Mutations in a minibinder against a Clonostachys protein

The target was a carboxymuconolactone decarboxylase-like domain-containing protein from Clonostachys. The site was a largely helical surface near its N terminus, with nonpolar side chains among charged ones.

Target sequence: MSDDKLTTGARLALEFFGAEPLQKIGADARDDLPNSIGREYIAEVCFSSYDRPGLEFRERLMINIAMLVALNRAPELRLHIWAGLKNGLTEEQICEIIRHTMIYCGVPAGRDALRIASDIFHERKQAAEKSSGKERL

Starting binder sequence: SSSADEQVKELAEVYMKEVKEEKKNGKGKSKKEIKQLARDFFYVLRVLLPSRNKKKLSSSIKKLIFDLFKKFLKSN

The two are predicted to dock like this:
């Protein structure tokens, strides 16, 4: 139906990250050129590429997490760990991915990444408890 | 509707699917909560389709989005 790379990329990014992290980013963002131009490019160019066959979101997330650990990109790593949990990676799998990076990319980068993962696991558990309601007997 | 309006409508439909998955146990919402849902969608729009943000949308597409979210909250 729509073959527009911008439309495809926006849909895939929303499916990849989910609504909650994106609405938080949008609430904090200024409505100005730096915030708008970079983001349309990400949807149009980066996430439209996720329409390619061969790797599912989960597989792409394993790769992305490993690369972001190695590149020391904490803000992006937080988003991709959250997306990993959304797309079926377990906490144990995310930790194993990070552990694996240590043998190639160094222990300090991996230790920093494990702290970030711990923060995200805690935040997601807190968000899930609020969303599900806590029934008390 | 324009091509831009159709892009926004399509994204709103995906957004409602994602919100449903995130909440699972949602309940009926008041009109104030409908406005909050729409505001949150416009924040997502600012991130993903900033040339289509709330300030640039027609009144008709804004009404369409509110009506879609109203039906969504009544069903979930």
């Amino acid at each position: 139906m729509s073959d527009d790379k911008l439309t495809t990329g926006a849909r895939l990014a929303l499916e990849f990250f989910g609504a909650e992290p994106l609405q938080k980013i949008g609430a904090d963002a200024r409505d100005d050129l730096p915030n708008s131009i970079g983001r349309e490019y990400i949807a149009e160019v980066c996430f439209s590429s996720y329409d390619r066959p061969g790797l599912e979101f989960r597989e792409r997330l394993m790769i992305n997490i490993a690369m972001l650990v190695a590149l020391n990109r904490a803000p992006e790593l937080r988003l991709h760990i959250w997306a990993g949990l959304k797309n079926g990676l377990t906490e144990e799998q995310i930790c194993e991915i990070i552990r694996h990076t240590m043998i190639y990319c160094g222990v300090p980068a991996g230790r920093d990444a494990l702290r970030i993962a711990s923060d995200i696991f805690h935040e997601r558990k807190q968000a899930a408890e609020k969303s599900s309601g806590k029934e008390r007997l | 509707s324009s091509s831009a309006d159709e892009q926004v409508k399509e994204l709103a439909e995906v957004y409602m699917k994602e919100v449903k998955e995130e909440k699972k146990n949602g309940k009926g919402k008041s009109k104030k909560e409908i406005k909050q849902l729409a505001r949150d969608f416009f924040y997502v729009l600012r991130v993903l389709l900033p040339s289509r943000n709330k300030k640039k949308l027609s009144s008709s597409i804004k009404k369409l989005i509110f009506d879609l979210f109203k039906k969504f909250l009544k069903s979930n």

All structures and binding outcomes below were computed, and none was measured. The 76-residue binder met the target mainly through its first two helices, with further contacts from a loop and the third helix. Each design was built on the best so far, the baseline, and compared with it. Residues are the binder's unless assigned to the target.

Following the introduction of aspartate in place of both Glu18 and Glu22, and threonine in place of Leu49, predicted binding was greatly reduced. Asp18 kept a salt bridge to target Lys86, but Asp22 lost the glutamate's hydrogen bonds to the backbone of target Ala19 and Glu20. Thr49 no longer packed against target Leu6 and Ala10, and the binder shifted. The smaller side chains may have lacked the necessary reach.

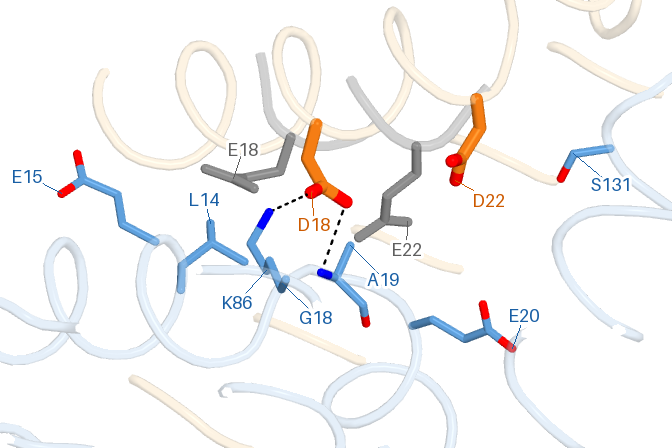
Aspartate in place of Glu18 and Glu22 near target Ala19, Glu20 and Lys86, with old side chains gray, new ones orange and target residues blue. Dashes in these pictures mark polar contacts in a single prediction; a bond that most other predictions lack is treated as absent in the text.

The next design, with tryptophan in place of Tyr15, aspartate in place of Glu22 and phenylalanine in place of Tyr43, was modelled to bind much worse. No reliable complex emerged. Tyr15 had touched target Ala19 and hydrogen-bonded to target Gln23, while Tyr43 had covered target Gln23, Gly26 and Ala27. Asp22 was again present, but the cause was unresolved.

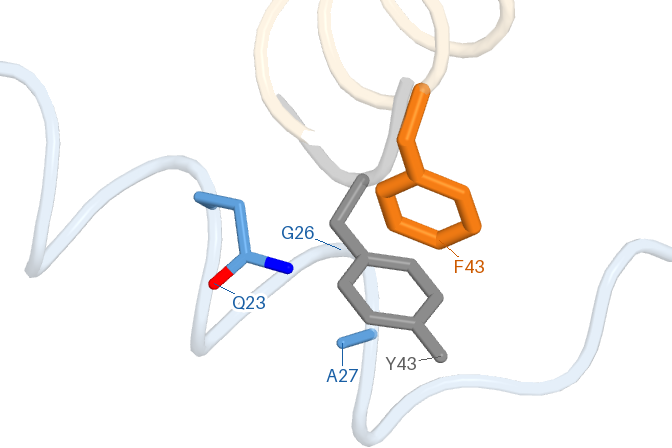
Phenylalanine in place of Tyr43, with target Gln23, Gly26 and Ala27.

For arginine in place of both Gln7 and Lys54, with threonine in place of Lys27, predicted binding was higher. Arg7 kept a hydrogen bond to target Thr7 and turned the one to target Asp4 into a salt bridge. Arg54 paired with target Asp31, where lysine had made no stable contact, and Thr27 stayed free. Matching these acidic target residues plausibly helped. All three mutations entered the baseline.

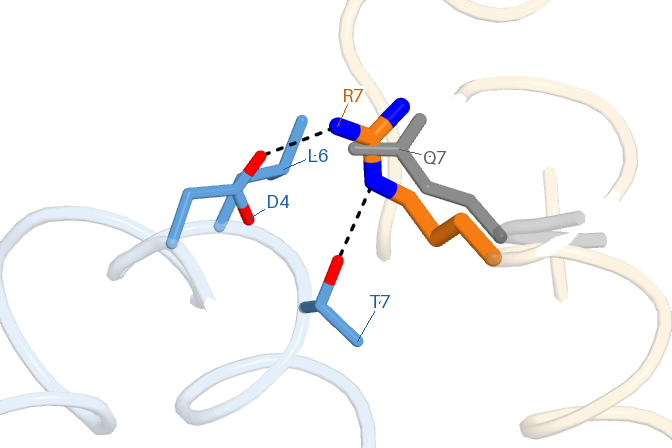
Arginine in place of Gln7, with target Asp4, Leu6 and Thr7.

Leucine in place of both Glu18 and Arg46, with alanine in place of Val47, gave what was probably a much weaker binder in the model. Leu18 exchanged the salt bridge to target Lys86 for packing on target Leu14. Leu46 could not reproduce arginine's hydrogen bonds to the backbone of target Gly26 and Ala29. Ala47 still touched target Leu22 and Ile25, though with less side chain to bury.

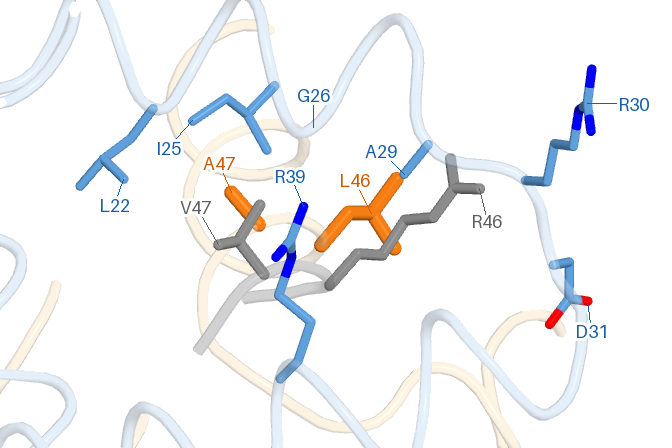
Alanine in place of Val47 and leucine in place of Arg46, with target Leu22, Ile25, Gly26 and Ala29.

With proline in place of Glu22 and methionine in place of Leu48, binding was expected to fall sharply. The binder found no dependable position. Proline removed the carboxylate that had bonded to the target backbone and may have distorted the first helix. Methionine changed the shape of a side chain seated against target Ala10 and Leu22.

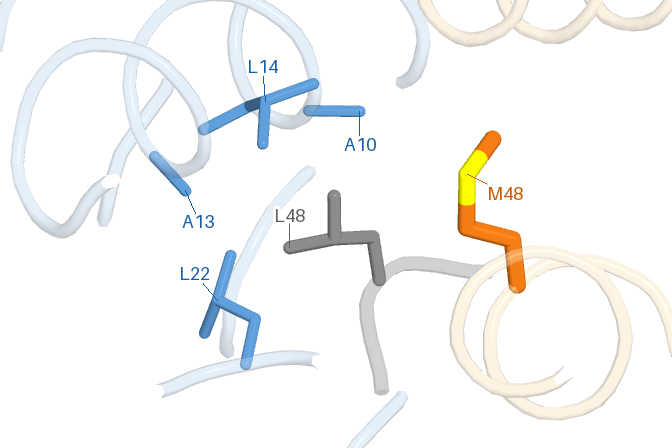
Methionine in place of Leu48, overlaid on the earlier pose, with target Ala10, Ala13, Leu14 and Leu22.

Following the introduction of phenylalanine in place of Ala4 and glycine in place of Lys31, predicted binding was enhanced. Phe4 reached target Thr7, which alanine had not, while position 31 remained out of contact. Thr27 now rested against target Trp82 and Arg124, although Arg7 lost its salt bridge. The larger ring and a more flexible loop may both have contributed. Both mutations joined the baseline.

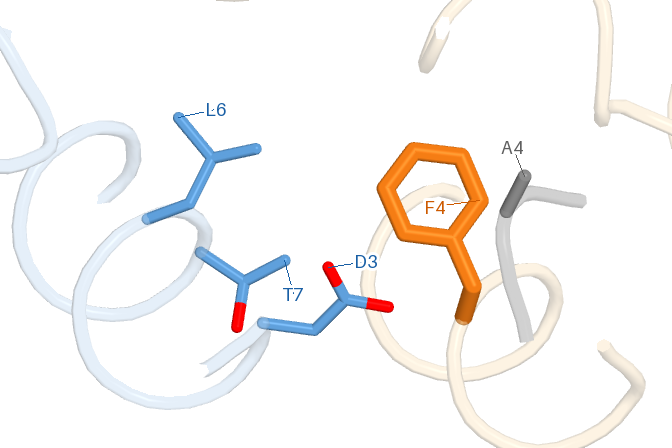
Phenylalanine in place of Ala4, with target Asp3, Leu6 and Thr7.

Asparagine in place of Tyr43, lysine in place of Arg46 and alanine in place of Asn53 left modelled binding about the same. Asn43 touched target Gln23, Gly26 and Ala27 as tyrosine had, suggesting that the ring was dispensable. Lys46 retained the hydrogen bond to the backbone of target Ala29, and Ala53 only grazed target Leu6. The baseline was unchanged.

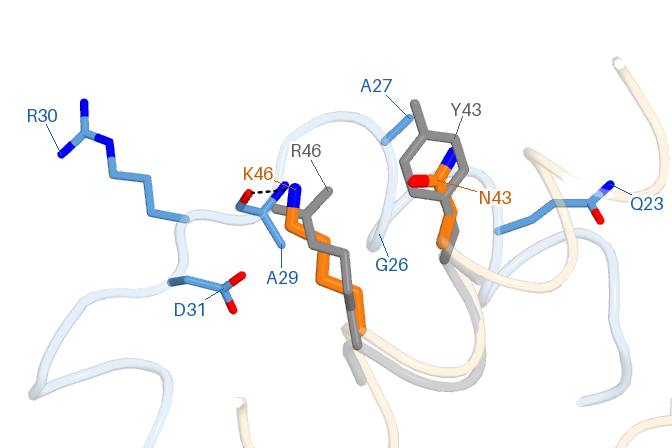
Lysine in place of Arg46 and asparagine in place of Tyr43, with target Gln23, Gly26, Ala27 and Ala29.

For leucine in place of both Asp40 and Asn53, with arginine in place of Lys56, predicted binding was lower. Leu40 still met target Gln23, Leu53 added target Asp3 to its contact with target Leu6, and Arg56 preserved the salt bridge to target Asp3. Leucine may have suited these polar neighbours poorly, and Leu49 lost touch with target Leu6, but the contacts gave no clear explanation.

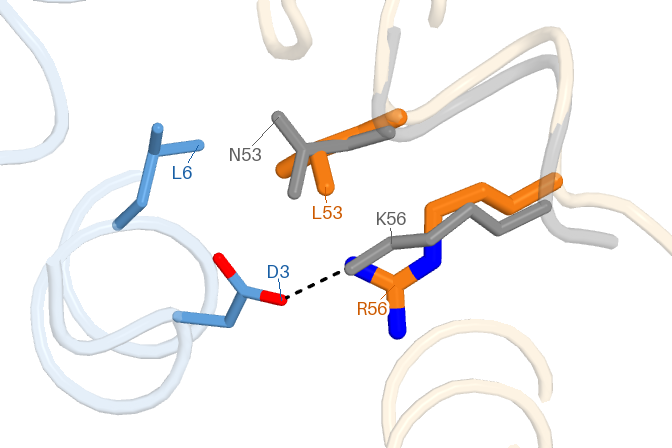
Leucine in place of Asn53 and arginine in place of Lys56, with target Asp3 and Leu6.

Valine in place of Glu18 and aspartate in place of Lys29 yielded a binder computed to be much weaker. Val18 touched target Leu14, Glu15, Gly18 and Ala19, but could not pair with target Lys86. Asp29 put a negative charge near target Glu20. The broader packing apparently did not offset these electrostatic changes or the loss of the Phe4 contact.

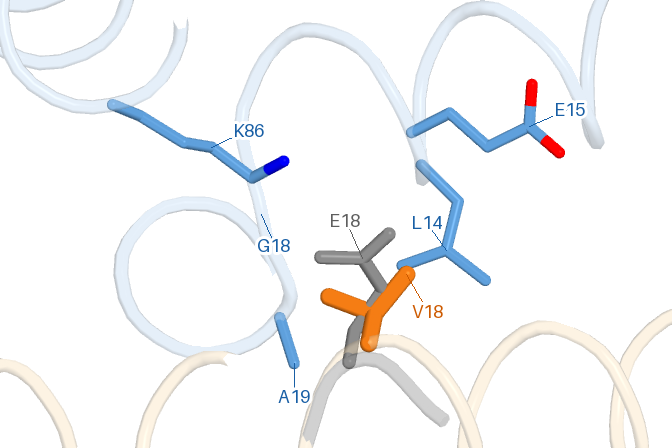
Valine in place of Glu18, with target Leu14, Glu15, Gly18, Ala19 and Lys86.

With leucine in place of Lys29 and isoleucine in place of Arg52, expected binding was greatly reduced. Lys29 had lightly brushed target Glu20 and Gln23, and Arg52 had formed a salt bridge with target Glu40. Neither replacement made a lasting contact. Removing positive charge near acidic target residues was a plausible cause.

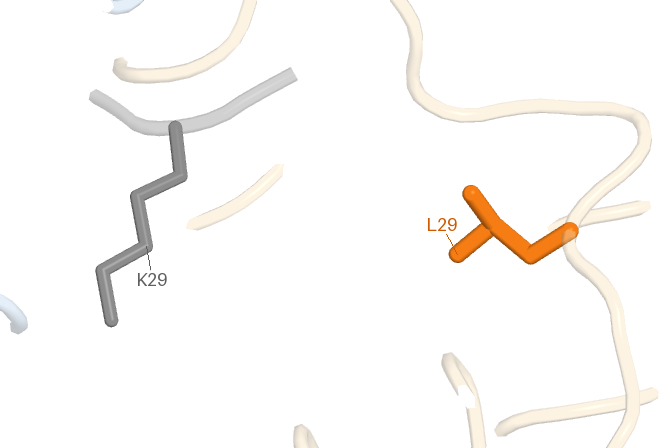
Leucine in place of Lys29, with the old binder overlaid on the new pose and no target residue close enough to show.

Following the introduction of phenylalanine in place of Val14, asparagine in place of Tyr43 and isoleucine in place of Leu48, predicted binding dropped steeply. Phe14 added target Glu15 to its contacts with target Arg11 and Leu14, while Asn43 lost target Gln23. Ile48 kept target Ala10 but lost target Leu22. Since Asn43 had been tolerated earlier, the bulkier Phe14 or differently branched Ile48 seemed likelier causes.

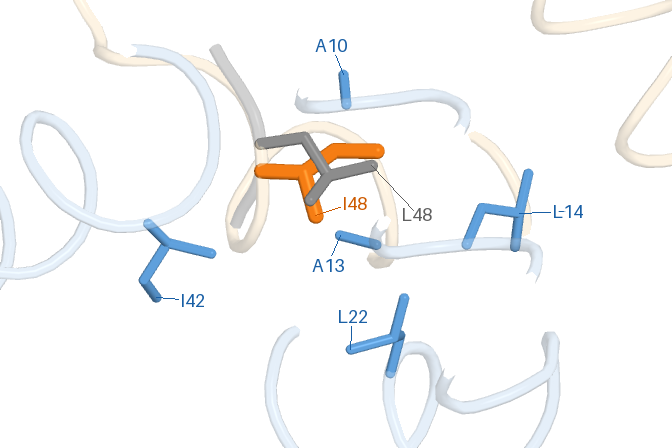
Isoleucine in place of Leu48, with target Ala10, Leu14, Leu22 and Ile42.

Glutamate in place of Arg7 and methionine in place of Arg54 worsened modelled binding. Glu7 hydrogen-bonded to target Thr7 but brought a like charge close to target Asp3. Met54 gave up the salt bridge to target Asp31. The result was consistent with a preference for positive charge at one or both positions.

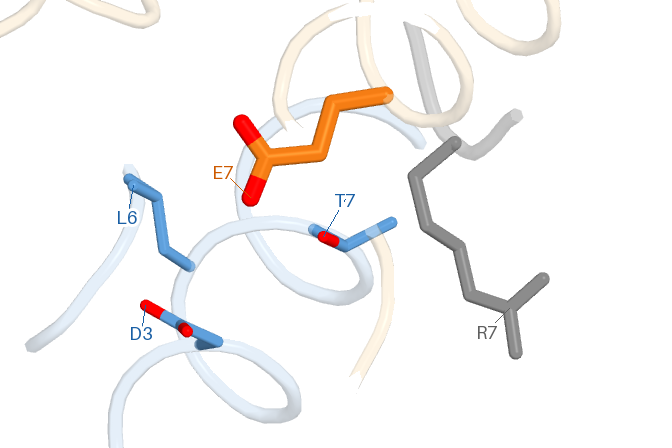
Glutamate in place of Arg7, with target Asp3, Leu6 and Thr7.

For tyrosine in place of Leu11, lysine in place of Glu22 and glutamate in place of Asp40, predicted binding was far lower. The model produced no convincing arrangement. Leu11 had nestled against target Ala10, Arg11 and Leu14, where tyrosine may have been too large. Lys22 could not accept hydrogen bonds as glutamate had, and Glu40 lengthened a side chain already touching target Gln23.

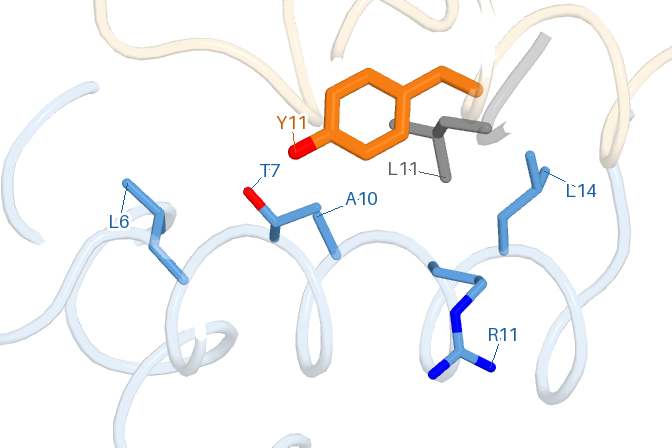
Tyrosine in place of Leu11, with target Thr7, Ala10, Arg11 and Leu14.

Leucine in place of Arg7, valine in place of Tyr15 and glutamine in place of Leu48 made for a much poorer predicted binder. Its placement was too uncertain to assign contacts. The mutations removed a positive charge near target Thr7, took away the ring against target Ala19, and put a polar amide where leucine had met target Ala10 and Leu22. Any of these could have mattered.

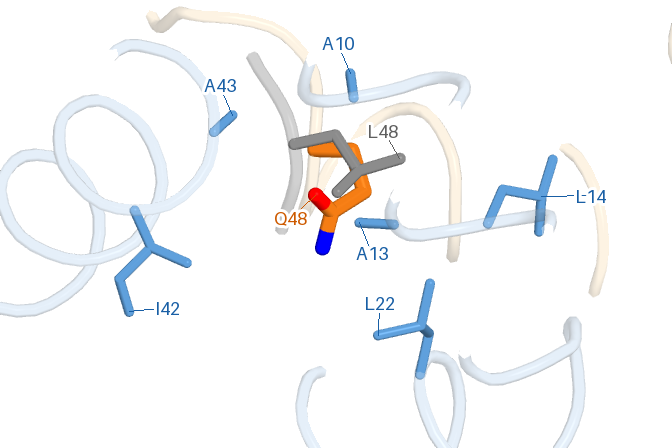
Glutamine in place of Leu48, with target Ala10, Ala13, Leu14 and Leu22.

With arginine in place of Glu18 and phenylalanine in place of Asp40, binding was expected to be much weaker. Again, no trustworthy pose was obtained. In the baseline geometry, Arg18 would have faced a like charge in target Lys86, and Phe40 would have brought a bulky ring to target Gln23.

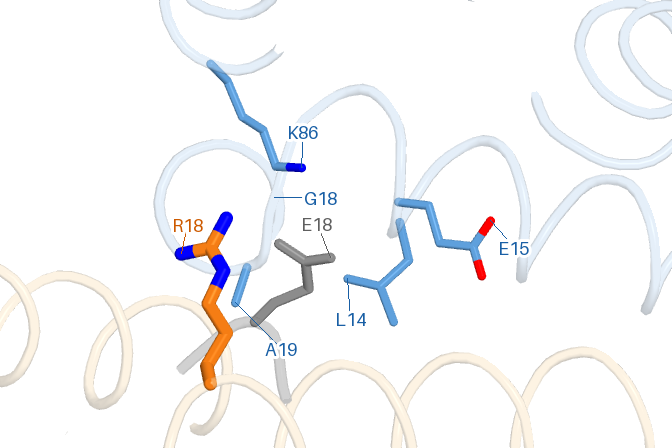
Arginine in place of Glu18, overlaid on the earlier pose, with target Leu14, Gly18, Ala19 and Lys86.

Following the introduction of threonine in place of Glu18 and aspartate in place of Glu22, predicted binding was strongly reduced. Thr18 packed against target Gly18 and Ala19, and Asp22 took over the salt bridge to target Lys86. Asp22 still bonded to the backbone of target Ala19, but not to that of target Glu20. A bridge to target Lys86 therefore appeared insufficient without the original glutamates.

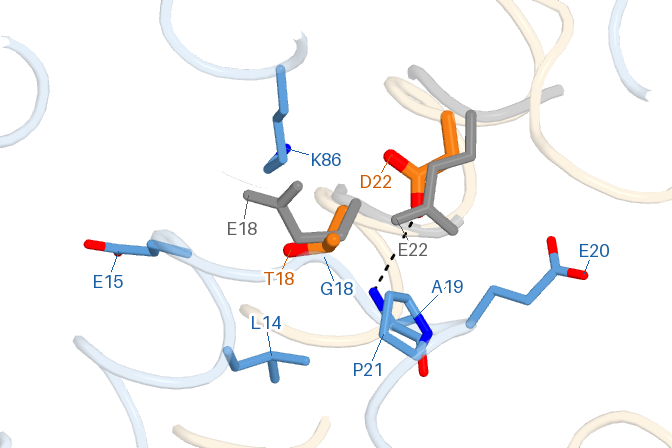
Threonine in place of Glu18 and aspartate in place of Glu22, with target Gly18, Ala19, Glu20 and Lys86.

Arginine in place of Gly28, glutamate in place of Asp40 and isoleucine in place of Leu48 weakened modelled binding. Arg28 formed a salt bridge with target Glu20, which glycine had scarcely touched, and Glu40 stayed against target Gln23. Ile48 once more lost target Leu22, which may have outweighed the new charge pair.

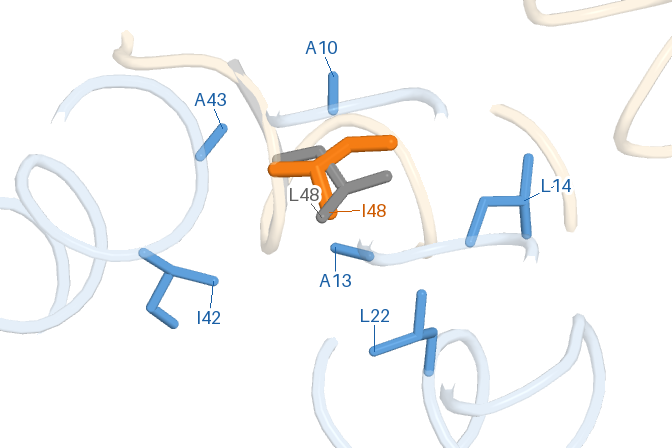
Isoleucine in place of Leu48, with target Ala10, Leu14, Leu22 and Ala43.

For phenylalanine in place of Tyr15, arginine in place of Lys32 and asparagine in place of Tyr43, predicted binding was higher. Phe15 stayed against target Ala19 without the hydrogen bond to target Gln23, and Asn43 kept tyrosine's contacts. Arg32 formed a salt bridge with target Glu20, whereas lysine had only grazed target Gln23. Lys29 also paired with target Glu20, and Gly26 made a backbone hydrogen bond to target Ala128. The charge pairing plausibly helped, though no mutation was isolated. All three were retained.

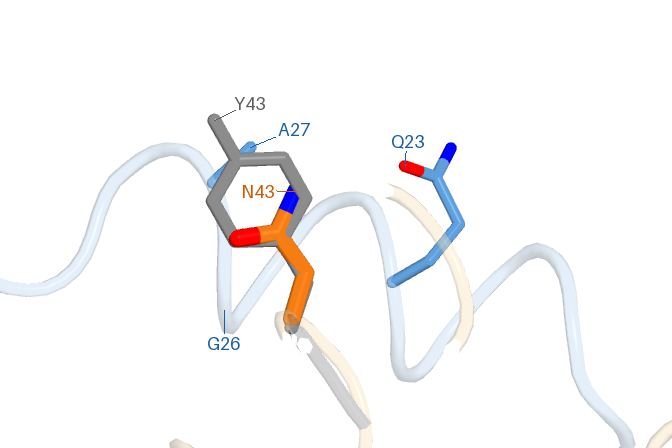
Asparagine in place of Tyr43, with target Gln23, Gly26 and Ala27.

This design was the best overall, with a confidently modelled interface and far better predicted binding than the start. It carried Phe4, Arg7, Phe15, Thr27, Gly31, Arg32, Asn43 and Arg54 as new residues.

Final binder sequence: SSSFDERVKELAEVFMKEVKEEKKNGTGKSGREIKQLARDFFNVLRVLLPSRNRKKLSSSIKKLIFDLFKKFLKSN

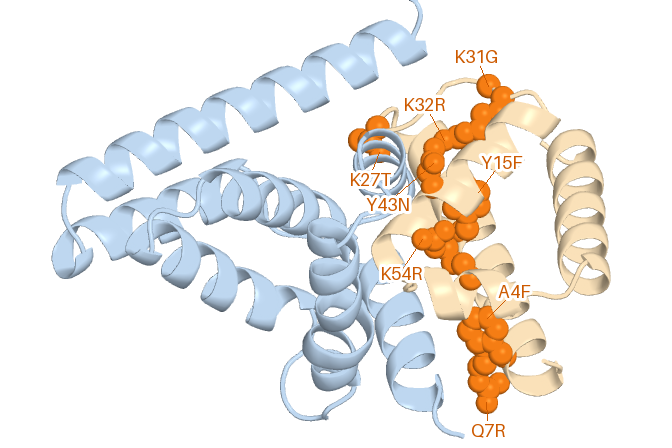
The final complex, with the target pale blue, the binder pale orange and side chains that differ from the start as orange spheres.

Because mutations came in groups, preferences at single positions remained inferences. The predictions favored a nonpolar centre of Leu11, Val14, Val44, Val47 and Leu48 against target Ala10, Leu14, Leu22 and Ile25. Phenylalanine suited position 4, beside target Thr7, and position 15, beside target Ala19, while asparagine sufficed at position 43. Glutamate was favored at position 18, facing target Lys86, and at position 22, bonding to the backbone of target Ala19 and Glu20. Position 46 accepted arginine or lysine as a donor to the target backbone.

Around the edge, the predictions favored positive side chains near the target's acids: position 7 near target Asp3 and Asp4, positions 29 and 32 near target Glu20, position 52 near target Glu40, position 54 near target Asp31 and position 56 near target Asp3. They disfavored designs that removed these charges, enlarged Leu11 or Val14, or replaced Asp40 or Leu48. Every design that altered Glu18 or Glu22, even to aspartate, was predicted to bind far worse.